# Nanobody design against an Enterococcus DUF7736 protein

The surface covered by the starting nanobody was a largely hydrophobic patch of helices and loops, with a polar rim, on a DUF7736 domain-containing protein from Enterococcus. All structures and effects described here came from computational prediction and may not reflect real binding.

Target: MKRLTERQAFVVTCWSGVLFMDYGRFWQIAEECLGNTIINDEFANPELWKKLKEKTKDDFNDLVFHQEKVK

Starting nanobody: QVQLVESGGGSVQPGESLRLSCQASGRISSFISMAWYRQAPGKQRELVARITIDGNTEYGDSAWGRFTISRDNTRNTVYLQMTSLNVEDTAVYYCNGVRFYNPLTGEGGNYWGRGTQVTVSS

Structure prediction before any mutation:
Amino acid sequence: MKRLTERQAFVVTCWSGVLFMDYGRFWQIAEECLGNTIINDEFANPELWKKLKEKTKDDFNDLVFHQEKVK
Amino acid sequence: QVQLVESGGGSVQPGESLRLSCQASGRISSFISMAWYRQAPGKQRELVARITIDGNTEYGDSAWGRFTISRDNTRNTVYLQMTSLNVEDTAVYYCNGVRFYNPLTGEGGNYWGRGTQVTVSS
């Protein structure tokens, strides 16, 4: 069974709101992704998640086979 | 729907101990952190203790060395063990939980209990 890479787990967490990796590591990568410090309470803020999704959109699309070919 | 319910508050004399409990209606493992805050009359609400999903703890200045936060996932409960209480610890103690905002459901955020009164008087 193939395990998610760390990057894949980060992307899935951003798009699902469910933690698929170590919280401390997710937090660190999220700060690197946005280029800003993030405080714990900000993970409750919808605007943070909108930014995380925007920054990871291409990665998320690469995880999912493009369904456009299957109609 | 998640609810947080505090219990274990009461009146005690200086030097005594109390253990506060916060029970969640949902799984506490869905919170990235749980915390205890307190607010004394005429003062701002302040952090007492926080425990993250990783088990890391953080304590406010007033609690350092005297209070211990812990959690029990099987009982779905977070505890605050308070020792060496003094009159300045008199306050309403609030349970707080933080969940990731869930972009699929629009759920998540910051959750607060209604509070439990702790009174320390001689």
């Amino acid at each position: 069974m193939k395990r998610l890479t760390e990057r894949q787990a980060f992307v899935v967490t951003c798009w699902s709101g469910v933690l698929f990796m170590d919280y401390g590591r997710f937090w660190q990568i999220a700060e690197e992704c946005l280029g800003n410090t993030i405080i714990n309470d900000e993970f409750a803020n919808p605007e943070l998640w909108k930014k995380l999704k925007e920054k990871t959109k291409d990665d998320f699309n690469d995880l999912v086979f493009h369904q456009e070919k299957v109609k | 729907q998640v609810q947080l319910v505090e219990s274990g508050g009461g009146s005690v004399q200086p030097g005594e101990s109390l253990r506060l409990s916060c029970q969640a209606s949902g799984r506490i493992s869905s919170f990235i952190s749980m915390a205890w805050y307190r607010q004394a009359p005429g003062k701002q609400r302040e952090l007492v203790a926080r425990i993250t999903i990783d088990g890391n703890t953080e304590y406010g200045d007033s609690a350092w060395g005297r209070f211990t936060i812990s959690r029990d996932n099987t009982r779905n409960t977070v505890y605050l063990q308070m020792t060496s209480l003094n009159v300045e610890d008199t306050a309403v103690y609030y349970c707080n939980g933080v969940r990731f905002y869930n972009p699929l459901t629009g759920e998540g955020g910051n959750y607060w209990g209604r509070g439990t009164q702790v009174t320390v008087s001689s």

Numbering runs sequentially along each chain, without an antibody scheme, and residues are the binder's unless marked as the target's. Each variant was built on and compared with the baseline, the best design up to that point.

Initially, F100 in CDR3 lay against target T13, G17, L19, Y23, F26, F43 and W49. Beside it, Y101 packed against target A44, P46 and W49 and formed a backbone hydrogen bond with target F43. CDR1 and CDR2 gathered around target Y23, while S33 hydrogen-bonded to target N40.

## 1. R99S, N102I, L104A

Binding was evaluated for R99S, N102I and L104A, which together neither helped nor hurt in the prediction. Positions 99 and 102 only grazed the target before and after, and A104 lost the leucine's faint contact with target W15 and S16. These CDR3 side chains seemed to contribute little, and the baseline was kept.

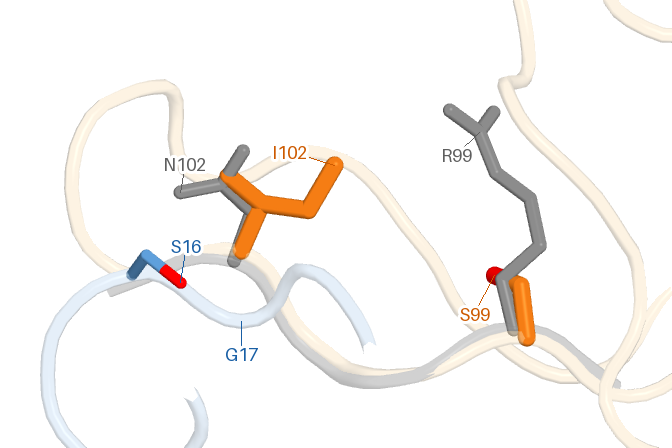
R99S and N102I near target S16 and G17, with old side chains gray, new ones orange and target residues blue. These views use one predicted model apiece and draw its polar contacts as dashes; the text counts only contacts that most of the models share.

## 2. R50S, F100L, Y101W

The R50S, F100L, Y101W variant was predicted to bind less strongly than the baseline. It could not be placed reliably, so its new contacts were unknown. R50 had only brushed target N40, making the smaller side chain at 100 and the bulkier ring at 101 the likelier causes.

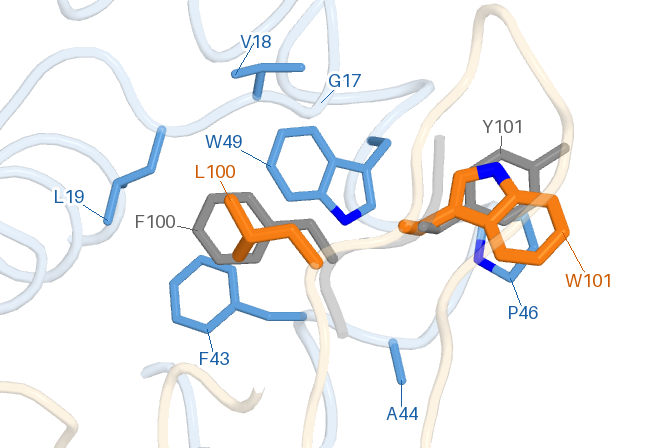
F100L and Y101W with target G17, V18, L19, F43, A44, P46 and W49.

## 3. R99Y, F100W

I'd call R99Y with F100W a loss for predicted binding. No dependable pose emerged. R99 had been marginal, whereas F100 sat among the target's aromatic rings, where tryptophan may have been too large.

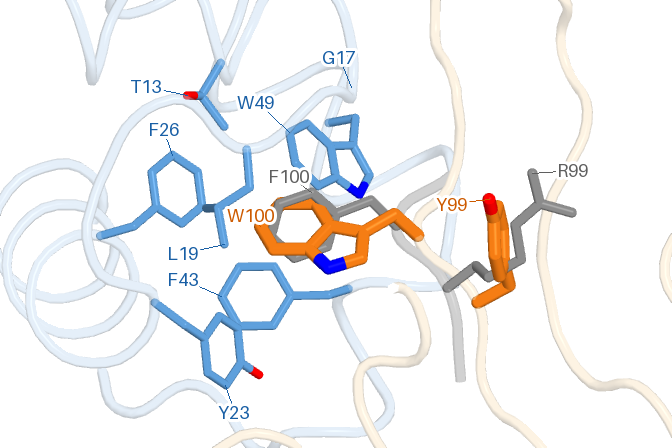
F100W and R99Y with target T13, G17, L19, Y23, F26, F43 and W49.

## 4. I32V, F100K, P103F

Together, I32V, F100K and P103F hurt modelled binding and left the pose uncertain. Lysine put a charge where phenylalanine had met a nonpolar pocket, a plausible penalty. Shortening I32, against target Y23 and F43, or enlarging P103, against target S16, could also have mattered.

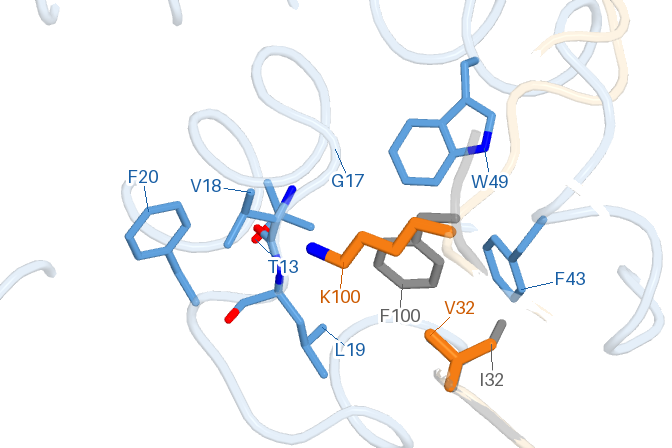
F100K and I32V, laid onto the earlier pose, near target G17, L19, F43 and W49.

## 5. F100Y, Y101I

With F100Y and Y101I, expected binding was weaker than the baseline's. The complex was poorly defined. The added hydroxyl may have lacked a partner in the pocket, while isoleucine could not offer a flat ring to target P46 and W49.

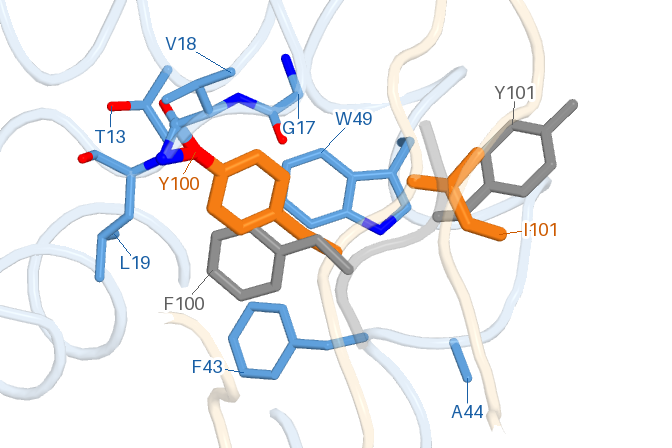
F100Y and Y101I near target G17, L19, F43, A44 and W49.

## 6. N102D, G109E

I'd count N102D with G109E as a setback for computed binding. The original residues had merely skimmed target S16 and A44, and the variant had no reliable pose, so contacts did not explain it. Added negative charge or lost glycine flexibility might have been responsible.

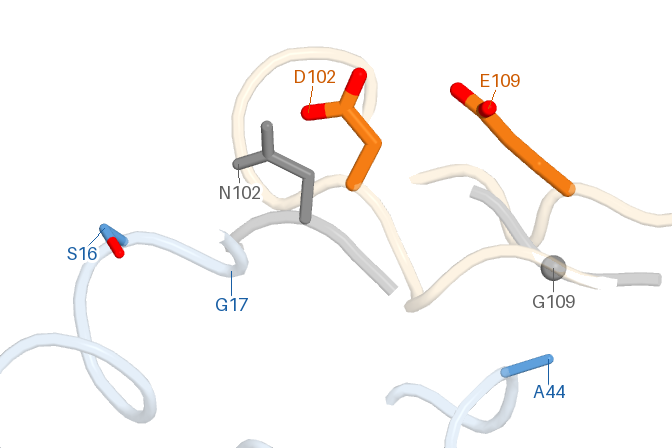
G109E and N102D with target S16, G17 and A44.

## 7. F100L, L104V, G109V

The combination of F100L, L104V and G109V lowered predicted binding, with no settled placement. Leucine again may have underfilled the pocket. The other positions were peripheral, although a branched residue replacing G109 could have strained CDR3.

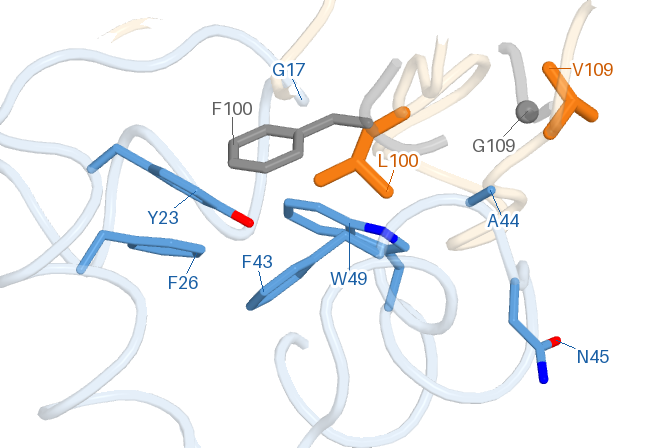
F100L and G109V, laid onto the earlier pose, near target Y23, F26, F43, A44 and W49.

## 8. V98M, P103T

The V98M, P103T variant was predicted to bind more strongly and became the baseline. Valine had scarcely reached the target, but the longer methionine packed against target N40, F43 and A44. Position 103 moved from target S16 to a hydrogen bond with target K53, which proline's side chain could not supply. Either change may have helped.

Nearby, N102 gained a hydrogen bond to the backbone of target S16, I32 traded target F43 for L19, and Y101 lost its packing on target A44.

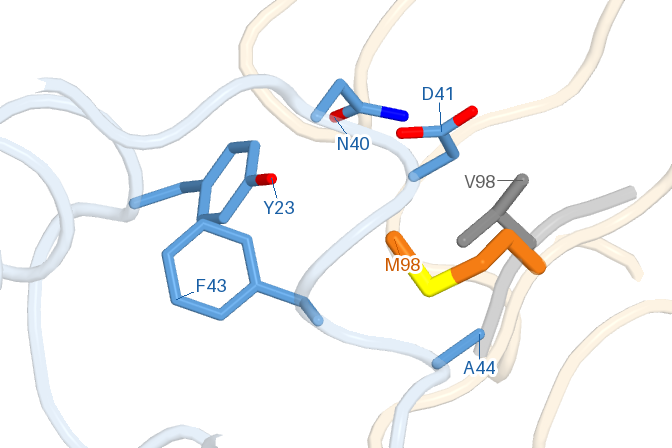
V98M with target Y23, N40, D41, F43 and A44.

## 9. S33T, R50K, R99Y

I'd judge S33T, R50K and R99Y a losing set for modelled binding. T33 lost the serine's hydrogen bond to target N40, and K50 lost the packing that arginine now made there. Position 99 remained marginal. S29 and S30 gained contacts along the target's G17–L19 loop, but I32 and T52 left target Y23, apparently a poor exchange.

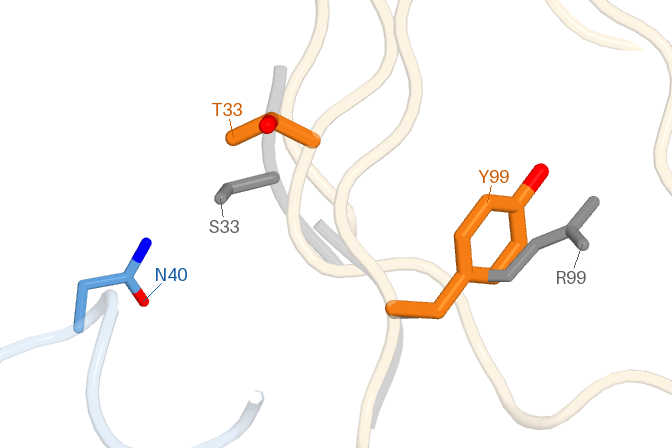
R99Y and S33T with target N40.

## 10. R50K, R99Y

Without the threonine, R50K and R99Y still hurt predicted binding, and the pose became unreliable. S33T was therefore not needed for a decline. Losing the arginine's contact with target N40 was a possible cause, though R99Y was not excluded.

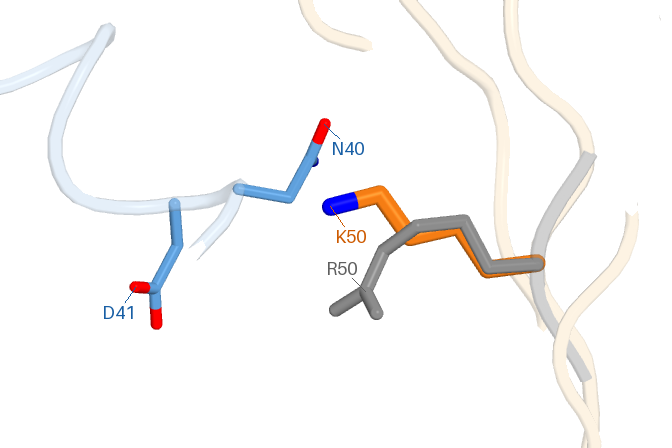
R50K, laid onto the earlier pose, with target N40 and D41.

## 11. I53L, M98K, Y101V

The I53L, M98K, Y101V variant was expected to bind less strongly than the baseline. Its position was unresolved. It reshaped a contact with target Y23, introduced charge beside target F43 and removed the ring lying on target P46 and W49, any of which could have cost packing.

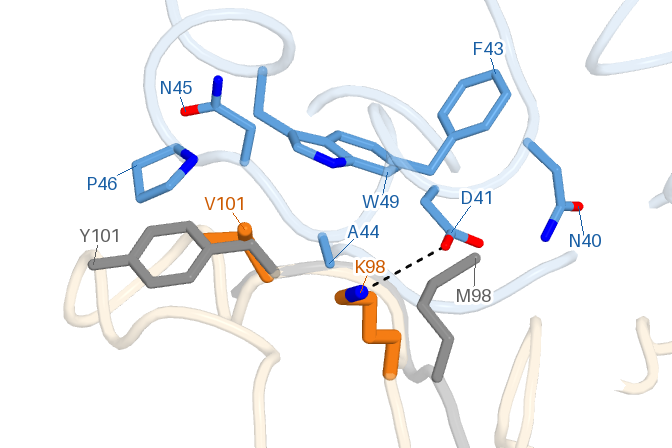
Y101V and M98K near target N40, D41, F43, A44, P46 and W49.

## 12. Y101M, G109T

I'd call Y101M with G109T a large loss for predicted binding. No trustworthy pose remained. Flexible methionine may have been a poor substitute for tyrosine against target P46 and W49, and threonine may have restricted the loop near target A44.

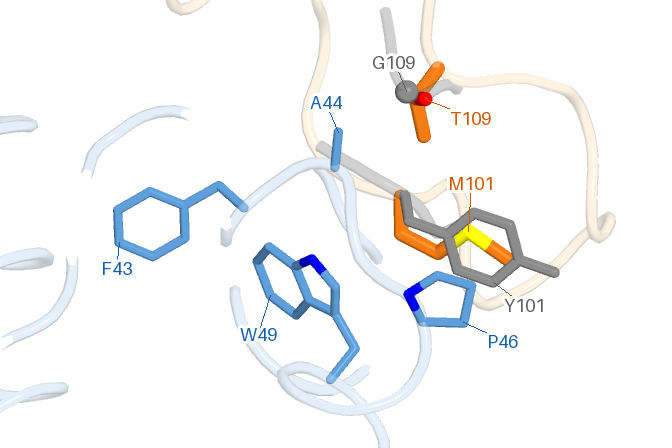
Y101M and G109T with target F43, A44, P46 and W49.

## 13. S33F, D54S

Pairing S33F with D54S hurt computed binding severely and left no clear pose. Serine at 54 removed a like charge near target D22, in principle a relief, though the aspartate had also packed on target Y23. Phenylalanine at 33 could not hydrogen-bond to target N40 and may have crowded it.

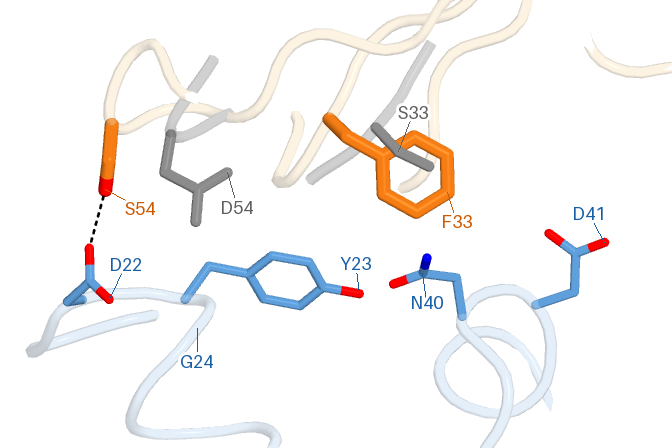
D54S and S33F with target D22, Y23, G24, N40 and D41.

## 14. I32S, Y101Q, G109A

The I32S, Y101Q, G109A variant was predicted to bind far less strongly than the baseline. It could not be positioned with confidence. Polar side chains replaced those covering target L19, Y23, P46 and W49, probably weakening hydrophobic packing on both sides of F100.

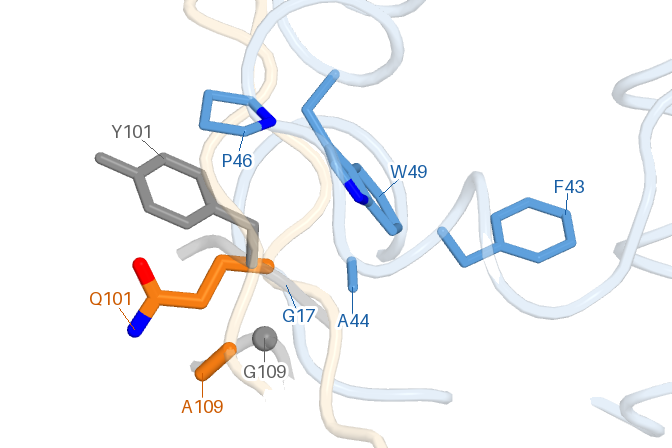
Y101Q and G109A, laid onto the earlier pose, with target G17, F43, A44, P46 and W49.

## 15. N56R, M98V, T103P

I'd rate N56R, M98V and T103P a step back for modelled binding. V98 retained packing only on target A44, and P103 touched target K53 without the hydrogen bond. R56, replacing a residue with no steady contact, just skimmed target D22, Y23 and G24. The result supported the M98 and T103 pair without separating them.

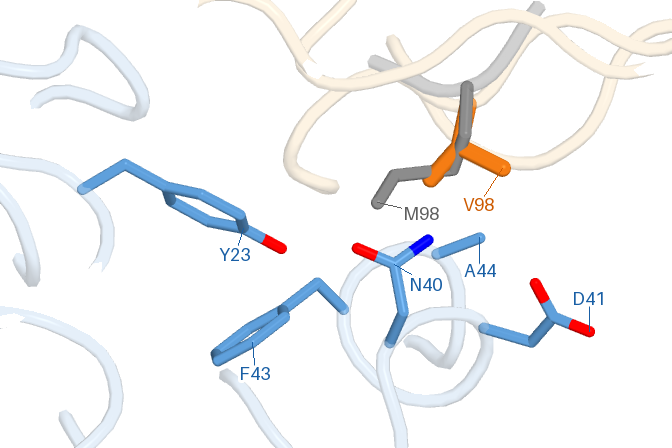
M98V with target Y23, N40, D41, F43 and A44.

## 16. R50H, N110K

Binding was evaluated for R50H and N110K, which helped in the prediction and were carried forward. Histidine turned packing against target N40 into a hydrogen bond. Lysine replaced a glancing contact at target A44 with a salt bridge to target D41. Both suited this polar, acidic rim and apparently outweighed the loss of D54's packing on target Y23.

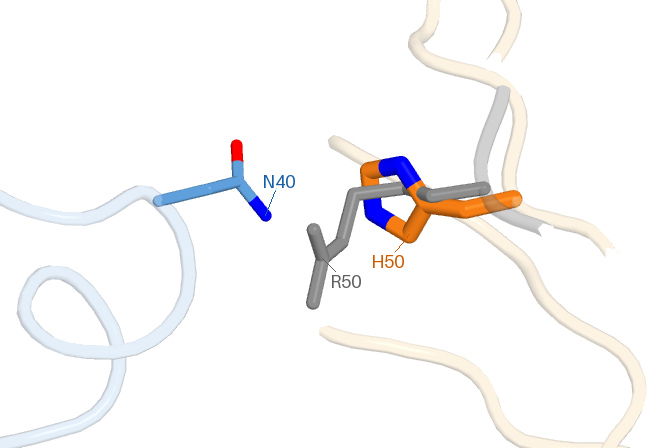
R50H with target N40.

## 17. I32W, S33L, D54W

With I32W, S33L and D54W, expected binding fell far below the baseline's, and no credible pose was found. Tryptophans may have overcrowded the area around target L19, D22 and Y23, while leucine gave up the hydrogen bond to target N40. Removing the like charge at 54 again brought no rescue.

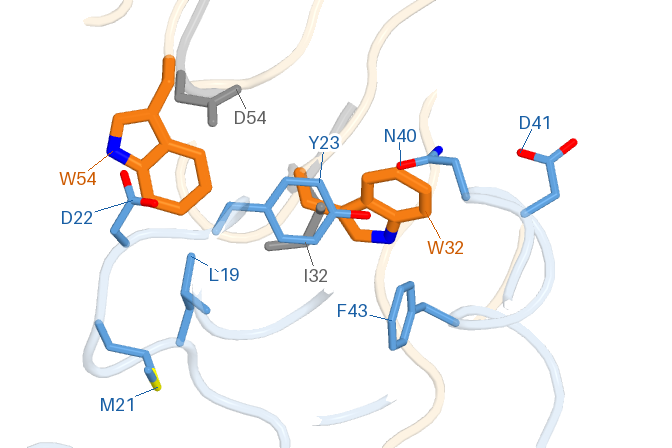
D54W and I32W, laid onto the earlier pose, near target L19, D22, Y23 and F43.

## 18. F31L, S33T, R99Y

I'd call F31L, S33T and R99Y a winner for predicted binding, and the set entered the baseline. T33 kept the hydrogen bond to target N40, while positions 31 and 99 had little or no contact before or after. The gain seemed indirect: S29 packed on target G17, and S30 hydrogen-bonded to the backbone of target G17 and L19. Meanwhile M98 lost target N40, F100 lost target L19, and Y101 lost its backbone bond to target F43.

S33T and R99Y had accompanied the same CDR1 gains in variant 9, where contacts with target N40 and Y23 suffered. Their value evidently depended on the surrounding residues.

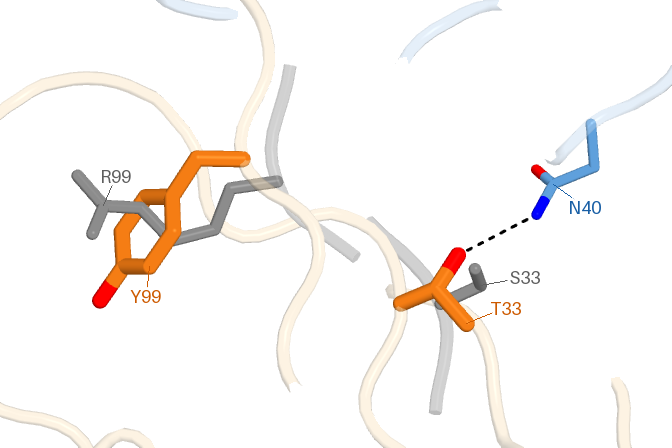
S33T and R99Y with target N40.

## 19. S30L, I53L, F100Y

Combining S30L, I53L and F100Y sharply reduced predicted binding, leaving the pose undetermined. Leucine may have crowded the close approach of position 30 to the target's G17–L19 loop. The other substitutions altered packing around target Y23 and the pocket, and each had appeared in an earlier losing variant.

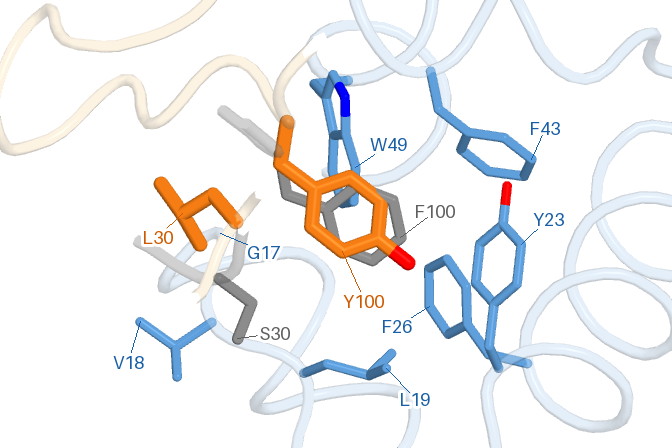
F100Y and S30L with target G17, V18, L19, Y23, F26, F43 and W49.

## The resulting design

Variant 18 was the best overall, with a confidently modelled interface and far better predicted binding than the start. It carried F31L, S33T, R50H, V98M, R99Y, P103T and N110K.

Final nanobody: QVQLVESGGGSVQPGESLRLSCQASGRISSLITMAWYRQAPGKQRELVAHITIDGNTEYGDSAWGRFTISRDNTRNTVYLQMTSLNVEDTAVYYCNGMYFYNTLTGEGGKYWGRGTQVTVSS

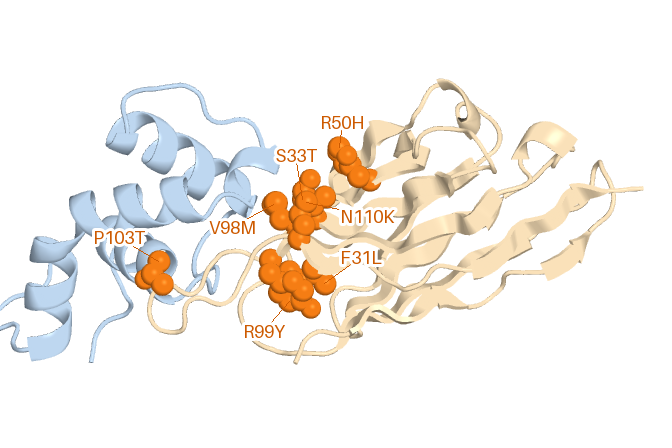
The whole final complex, with the target pale blue, the binder pale orange and side chains that differ from the start as orange spheres.

## What the predictions favored

The predictions favored a hydrophobic center: phenylalanine at 100 among target Y23, F26, F43 and W49, tyrosine at 101 against target P46 and W49, and methionine at 98 reaching target F43 and A44. I32, T52 and I53 covered target Y23 with moderately sized side chains.

At the rim, they favored a small hydroxyl residue at 33 for target N40, threonine at 103 by target W15 and K53, and lysine at 110 for target D41. Histidine at 50 arrived with that lysine, although its hydrogen bond was not evident in the final model. S30 and residues 101–103 hydrogen-bonded to exposed target backbone, notably along W15–L19.

The changes to avoid were replacing F100, Y101 or G109, adding bulk at 32 or 33, and placing charge in the hydrophobic center. Every variant with such a change was predicted to bind worse, though each carried several substitutions, so the blame on any single one remained an inference.